A proline at the end of a strand marks this binding site on a family 3 carbonic anhydrase from Anaerovibrio. Facing it is a helical minibinder of 75 residues.

Target: MGNVMTLADKKPELGKNVYVAPNAVVAGDVKIGDNSSIWFSSVVRGDINKVVIGSNSNIQDNSTIHTMWDTPTIIGNNVTIGHNVVVHCSKIHDNCLVGMGTVIMGYTEIGENCIIGANSFIPQNKKIPPNSMVYGNPAKLIRPLTEEEISALKESADAYRDIAKMYQENLKDI

Starting binder: SEEERMYREAFEDMTLDELAGYARAAREIVRRDLARFLADPDPSPEATRALARALAMYRLVMRVLRESYDRLQRQ

Backbone model:
Amino acid sequence: MGNVMTLADKKPELGKNVYVAPNAVVAGDVKIGDNSSIWFSSVVRGDINKVVIGSNSNIQDNSTIHTMWDTPTIIGNNVTIGHNVVVHCSKIHDNCLVGMGTVIMGYTEIGENCIIGANSFIPQNKKIPPNSMVYGNPAKLIRPLTEEEISALKESADAYRDIAKMYQENLKDI
Amino acid sequence: SEEERMYREAFEDMTLDELAGYARAAREIVRRDLARFLADPDPSPEATRALARALAMYRLVMRVLRESYDRLQRQ
């Protein structure tokens, strides 16, 4: 199990079948729903406000989930946060995919069923409507998603749940 | 609706070029969903909902695009 740490009176609360990679850090006021996973070198830190991650969501390698003083960070169900992503005081609704290398600034809201393209920058206070393809720096609303794309988002989250189970059961030091 | 309000706010923050590009993409989705719907003699409820959603989106973005153009005409 990775580094799941209490900060004073604030203890992380993890659901069933949550995988936390050995060098990941989950600290403080953090809630993580069932079947979610926190991958290598990622940090989820609920110190100055809380972090909530729903069920069947994955926070991939080297990603940072943090907050601001006055607003929590909330990540919904079936959300994929790609490698090397920064999520900072945002509400990300269900069934989203955040492409690797993206930075999401504070007071943002991402509607359900969205794809944020790799290496995007979401400016502070931005609100993205549901079912959207968004990318760029600064990120722009590009087009609606197709039904095929929306279906694929859930499949991606499910695949990561299965991969996390494999790691939880089979990963060993030499 | 609240969802429609969110879209409208996002569209109003876009340039005319960006909004026109979005509208073209939305129209293409309507074209594909309509063609698929018409080719199937017994369309599923999912296919019907997909077409309805695509049409609603296209109508909304075109309304905003028209409104934006009208504001430019008053300058």

That proline is the target's P144, in a site running mainly along K126–N131 and K140–E148. All structures and binding effects here are computed, so they may be mistaken. Substitutions are always in the binder, and each mutant is built on and compared with the working design, the best so far.

## Mutant 1

Is E18I+R53K+M57L expected to raise or lower affinity? E18 and R53 form salt bridges with the target's K140 and E147, and M57 grazes P144.

Result: Expected to lower it sharply. No reliable pose emerges. Isoleucine cannot pair with K140, which may contribute.

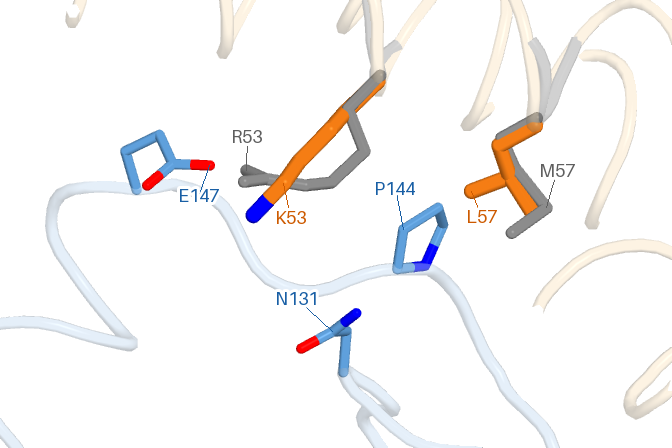
R53K and M57L overlaid on the earlier pose near N131, P144 and E147, with old side chains gray, new ones orange and target residues blue. In every panel, a dashed line is a polar contact in that particular model; the text follows the consensus of the predictions, so the two can differ.

## Mutant 2

Is E3D+E18D+A25I+R32F likely to harm binding? On the target, E3 rests on P130, E18 pairs with K140, A25 meets R143 and R32 brushes T146.

Result: Yes, likely harmful. D18 and I25 keep their partners, but the shorter D3 hardly reaches P130 and F32 makes no lasting contact, perhaps weakening the interface's edges.

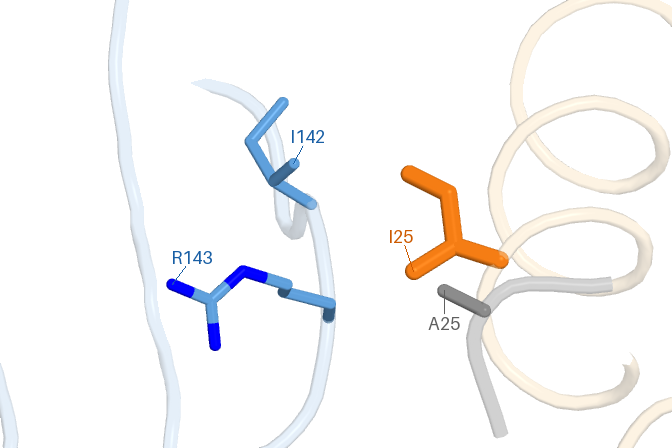
A25I beside the target's I142 and R143.

## Mutant 3

Would you keep or drop E3Q+E18F+A25I+R32K? The same binder residues change, facing P130, K140, R143 and T146.

Result: Drop it; predicted binding suffers badly. The binder cannot be placed with confidence. Losing the charge opposite K140 is again a suspect.

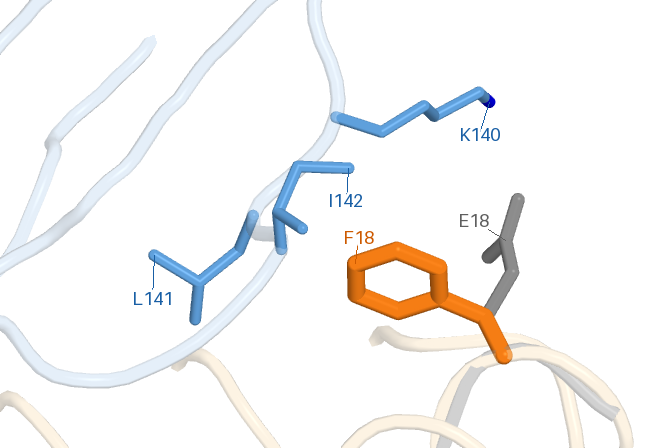
E18F overlaid on the earlier pose, by the target's K140, L141 and I142.

## Mutant 4

How is binding affected by Y22A+A25V+R36Q+R53Q? Y22 lies across the target's L141–P144, A25 meets R143, and R36 and R53 pair with E148 and E147.

Result: Very negatively, the prediction says, with no dependable pose. Removing a central ring and both acid-facing charges probably leaves too little grip.

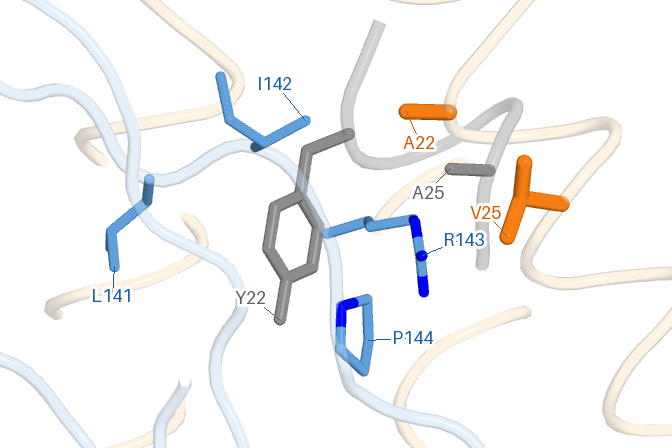
Y22A and A25V against the target's L141–P144.

## Mutant 5

Should A10V+A25L+R53Y be expected to enhance or reduce affinity? A10 sits on the target's P129, A25 touches R143, and R53 pairs with E147.

Result: Expected to reduce it greatly. The placement is uncertain. Larger side chains may crowd the alanines' close contacts, and tyrosine offers E147 no charge.

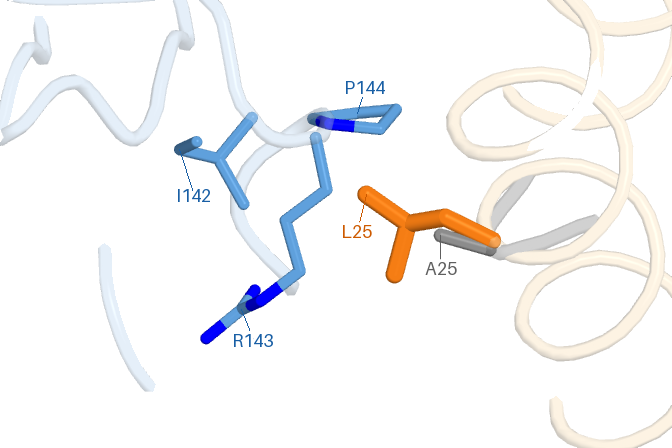
A25L overlaid on the earlier pose, near the target's I142–P144.

## Mutant 6

Is E3M+D13N+Y22N+I29V likely to hurt binding? E3 touches the target's P130, D13 pairs with K126, Y22 covers L141–P144, and I29 contacts P144 and T146.

Result: Yes, likely very harmful. No convincing complex forms. Smaller residues at 22 and 29 would cover less of the strand, while N13 gives up a charge pair.

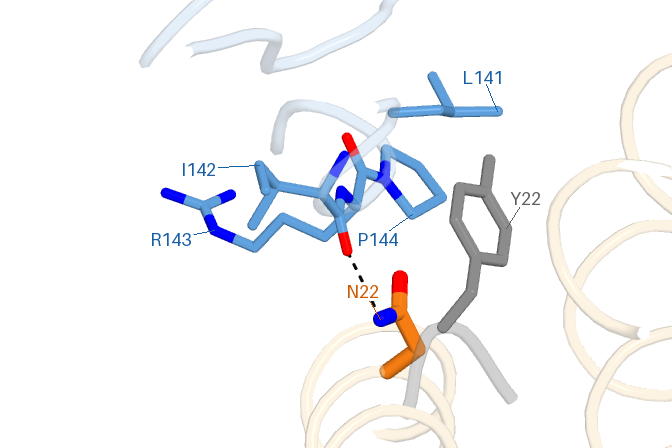
Y22N facing the target's L141–P144.

## Mutant 7

Is F11L+E18P+A25M+R32Q one to keep or drop? In order, the original residues touch the target's L141, K140, R143 and, lightly, T146.

Result: Drop it; modelled binding falls steeply, without a trustworthy pose. Proline removes the acid facing K140 and could also disturb the second helix.

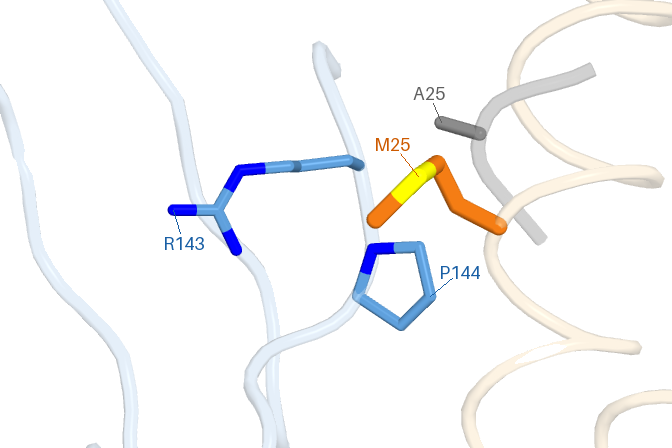
A25M near the target's R143 and P144.

## Mutant 8

What does M6L+Y22M+A25W+I29Y do to binding? M6 lies on the target's P129 and P130, Y22 on L141–P144, A25 on R143, and I29 on P144 and T146.

Result: It is predicted to weaken it greatly. W25 touches R143, and Y29 hydrogen-bonds to R143 and the P144 backbone. However, M22 misses I142 and P144, L6 misses P130, and the binder's Y7, A10 and A50 lose packing. New hydrogen bonds apparently cannot compensate for a poorer fit.

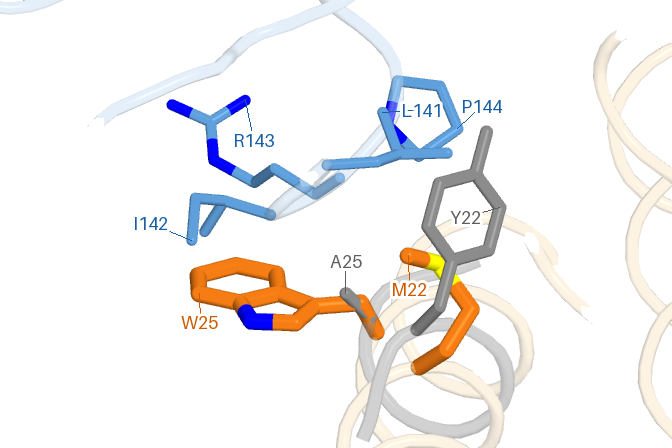
Y22M and A25W along the target's L141–P144.

## Mutant 9

Is Y7M+Y22Q+R36Y+R53K expected to strengthen or weaken binding? Y7 covers the target's P129 and P130, hydrogen-bonding to the latter's backbone. Y22 spans L141–P144, while R36 and R53 pair with E148 and E147.

Result: Expected to weaken it severely. No pose is credible, plausibly because both proline-rich stretches lose an aromatic partner.

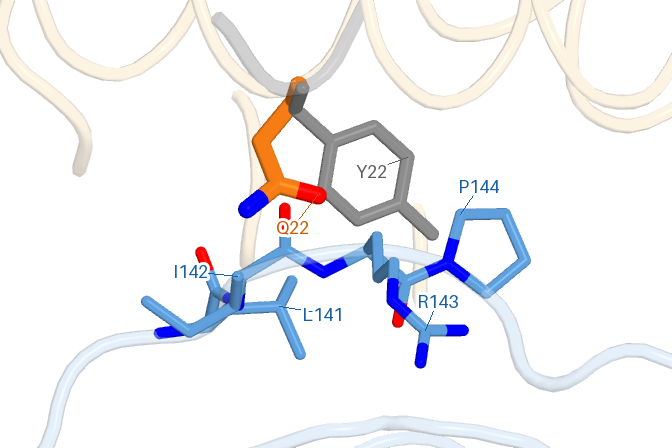
Y22Q overlaid on the earlier pose, against the target's L141–P144.

## Mutant 10

Is M6W+R36K+D42N+A56M likely to damage binding? M6 rests on the target's P129 and P130, and R36 pairs with E148. D42 and A56 make no lasting contact.

Result: No, likely beneficial, and this becomes the working design. W6 holds both prolines and also reaches E109, G111 and I128. K36 preserves the salt bridge, and the binder's E3 gains a hydrogen bond to N131. The broad tryptophan ring plausibly helps by covering more surface, though it is not tested alone.

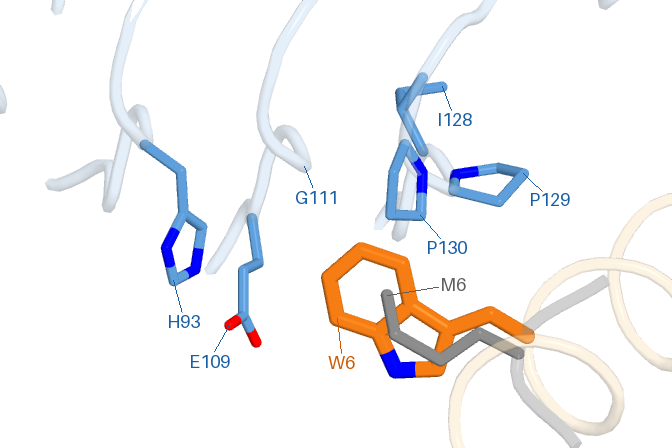
M6W among the target's H93, E109, G111 and I128–P130.

## Mutant 11

Would you keep W6L+R24Q+R27Q+M57R or discard it? W6 covers the target's E109, G111 and I128–P130, and M57 touches P144. R24 and R27 have no regular partner.

Result: Discard it; predicted binding suffers. R57 still meets P144, but L6 reaches only K127 and P129. That smaller footprint supports a role for the tryptophan.

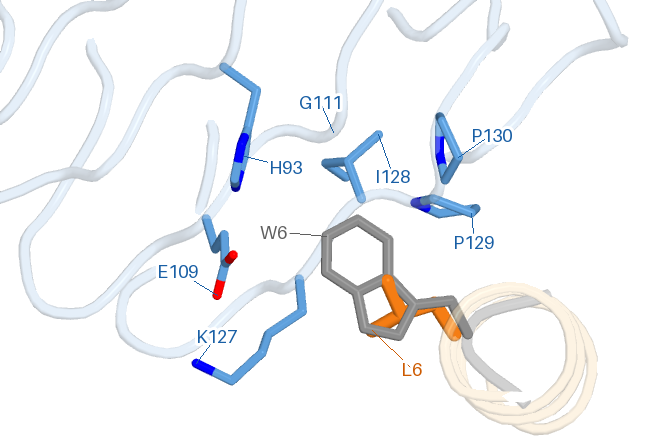
W6L near the target's H93, E109, G111 and K127–P130.

## Mutant 12

How does binding respond to E3I+E18D+L55R? E3 touches the target's P130 and hydrogen-bonds to N131, E18 packs and pairs with K140, and L55 makes no steady contact.

Result: Positively, by prediction, so these substitutions join the working design. I3 offers P130 a nonpolar surface, and D18 retains the salt bridge. Yet several contacts disappear, including both W6 on P130 and Y7's backbone hydrogen bond, so contacts alone do not explain the gain. E18D also appeared in the weaker mutant 2.

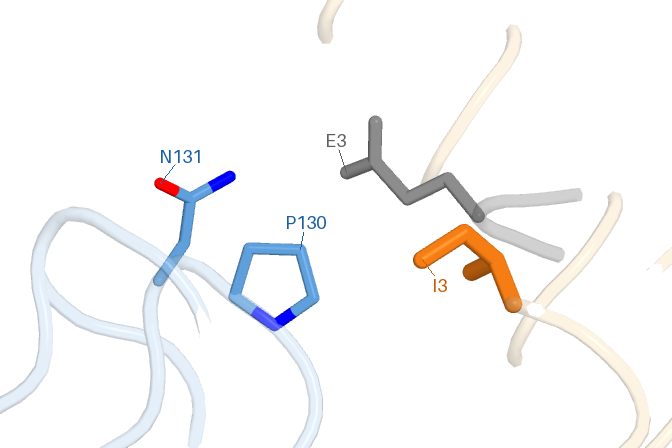
E3I beside the target's P130 and N131.

## Mutant 13

Is I29L+R32E+M57I+R63E expected to increase or decrease affinity? I29 contacts the target's P144 and T146. In the working design, the other three have no stable partner.

Result: Expected to increase it, and the substitutions carry forward. L29 keeps both contacts, I57 packs against P144, and E32 skims T146. The binder's W6 and Y7 regain their hold on P130, though I3 and A25 lose contact. Snugger nonpolar packing around P144 may be the reason.

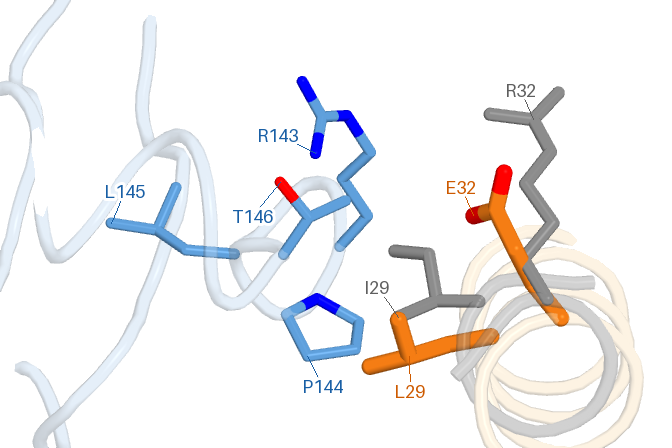
I29L and R32E alongside the target's R143–T146.

## Mutant 14

Is Y7F+Y22F+A26Y+A50V likely to impair binding? Y7 covers the target's P129 and P130 and hydrogen-bonds to P130 and N131. Y22 spans L141–P144, A26 touches P144, and A50 touches E147.

Result: Yes, likely severely, with no secure pose. F7 lacks the hydrogen-bonding hydroxyl, and bulk at 26 or 50 may push the surfaces apart.

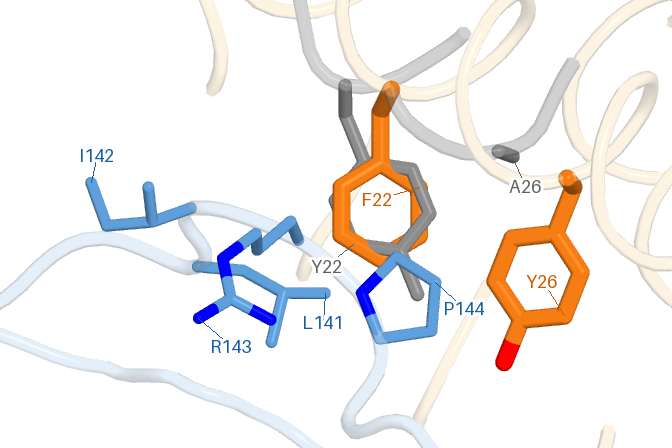
Y22F and A26Y opposite the target's L141–P144.

## Mutant 15

Would you retain or reject Y7F+Y22H+L29F+A50V? Y7 holds the target's P129–N131, Y22 covers L141–P144, L29 meets P144 and T146, and A50 meets E147.

Result: Reject it; computed binding drops sharply and the pose is unresolved. Y7F and A50V recur, so either could contribute, as could the smaller, more polar ring at 22.

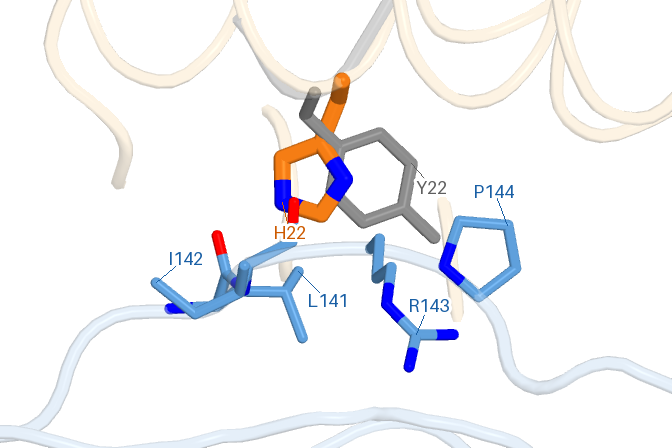
Y22H overlaid on the earlier pose, by the target's L141–P144.

## Mutant 16

How is binding affected by L38E+T48R+R71E? None of these binder residues steadily touches the target.

Result: It isn't, really, according to the prediction, and the working design stays. The new side chains also stay clear of the target, which probably explains the tolerance.

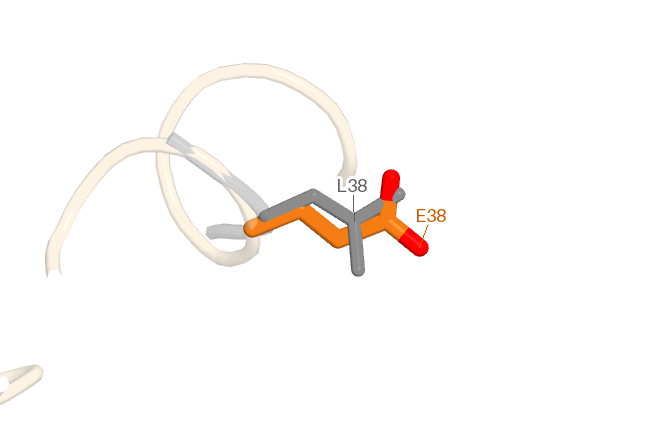
L38E, with no target residue close enough to draw.

## Mutant 17

Is D13E+F37V+T48R expected to enhance or reduce affinity? D13 pairs with the target's K126, while F37 and T48 lie outside the interface.

Result: Expected to do neither, so nothing carries forward. E13 only brushes K126, suggesting that this salt bridge contributes little.

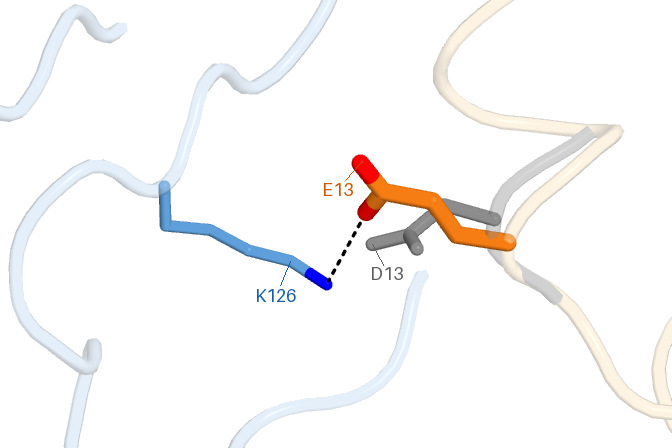
D13E next to the target's K126.

## Mutant 18

Is Y7M+F11M+Y22D+E32A likely to harm binding? Y7 holds the target's P129–N131, F11 touches L141, Y22 covers L141–P144, and E32 skims T146.

Result: Yes, likely very harmful. No well-defined complex remains. Stripping out the aromatic rings and placing an acid against the largely nonpolar strand probably undermines the core.

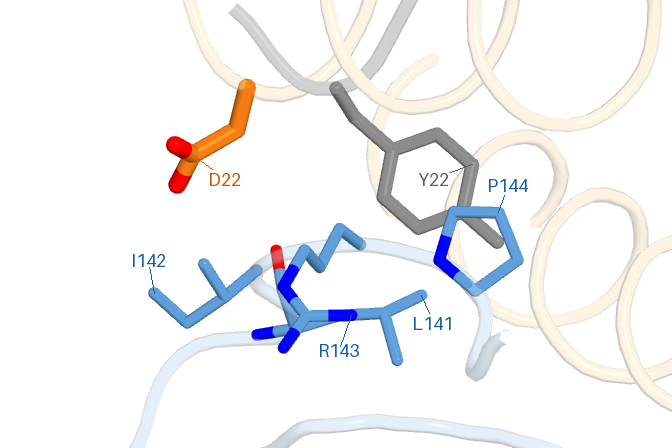
Y22D overlaid on the earlier pose, facing the target's L141–P144.

## What does this target want from a binder?

The best design is mutant 13, which also carries the substitutions of mutants 10 and 12. It is predicted to bind far better than the start, with a confidently modelled interface.

Final binder: SEIERWYREAFEDMTLDDLAGYARAARELVREDLAKFLADPNPSPEATRALARARMIYRLVMEVLRESYDRLQRQ

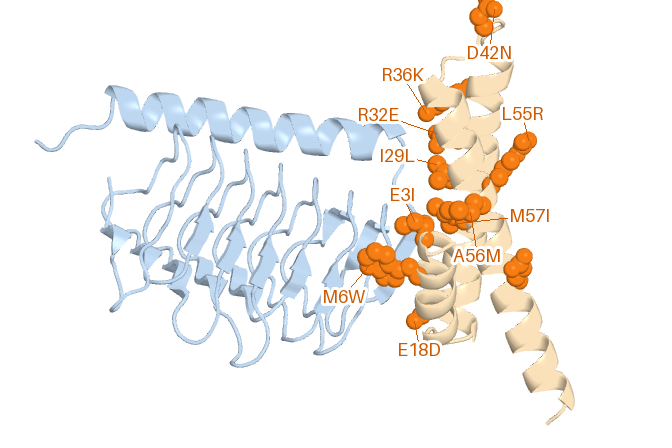
The final complex, target pale blue and binder pale orange, with side chains changed from the start as orange spheres.

The predictions favor broad packing around the target's prolines. At P129 and P130, that means tryptophan at binder position 6, a hydrogen-bonding tyrosine at 7 and a small alanine at 10. Along L141–P144, they favor Y22, flanked by nonpolar F11, M14, A26, L29 and I57. Every mutant replacing Y22 fares far worse in the models, although each carries other changes.

Around this core, the predictions favor an acid at binder position 18 for K140 and bases at 36 and 53 for E148 and E147. Position 13 appears more forgiving, as do the noncontacting positions 37, 38, 48 and 71. With the caution that no substitution is tested alone, they argue against shrinking the aromatic residues, neutralizing position 18, or enlarging the alanines at 10, 25, 26 and 50.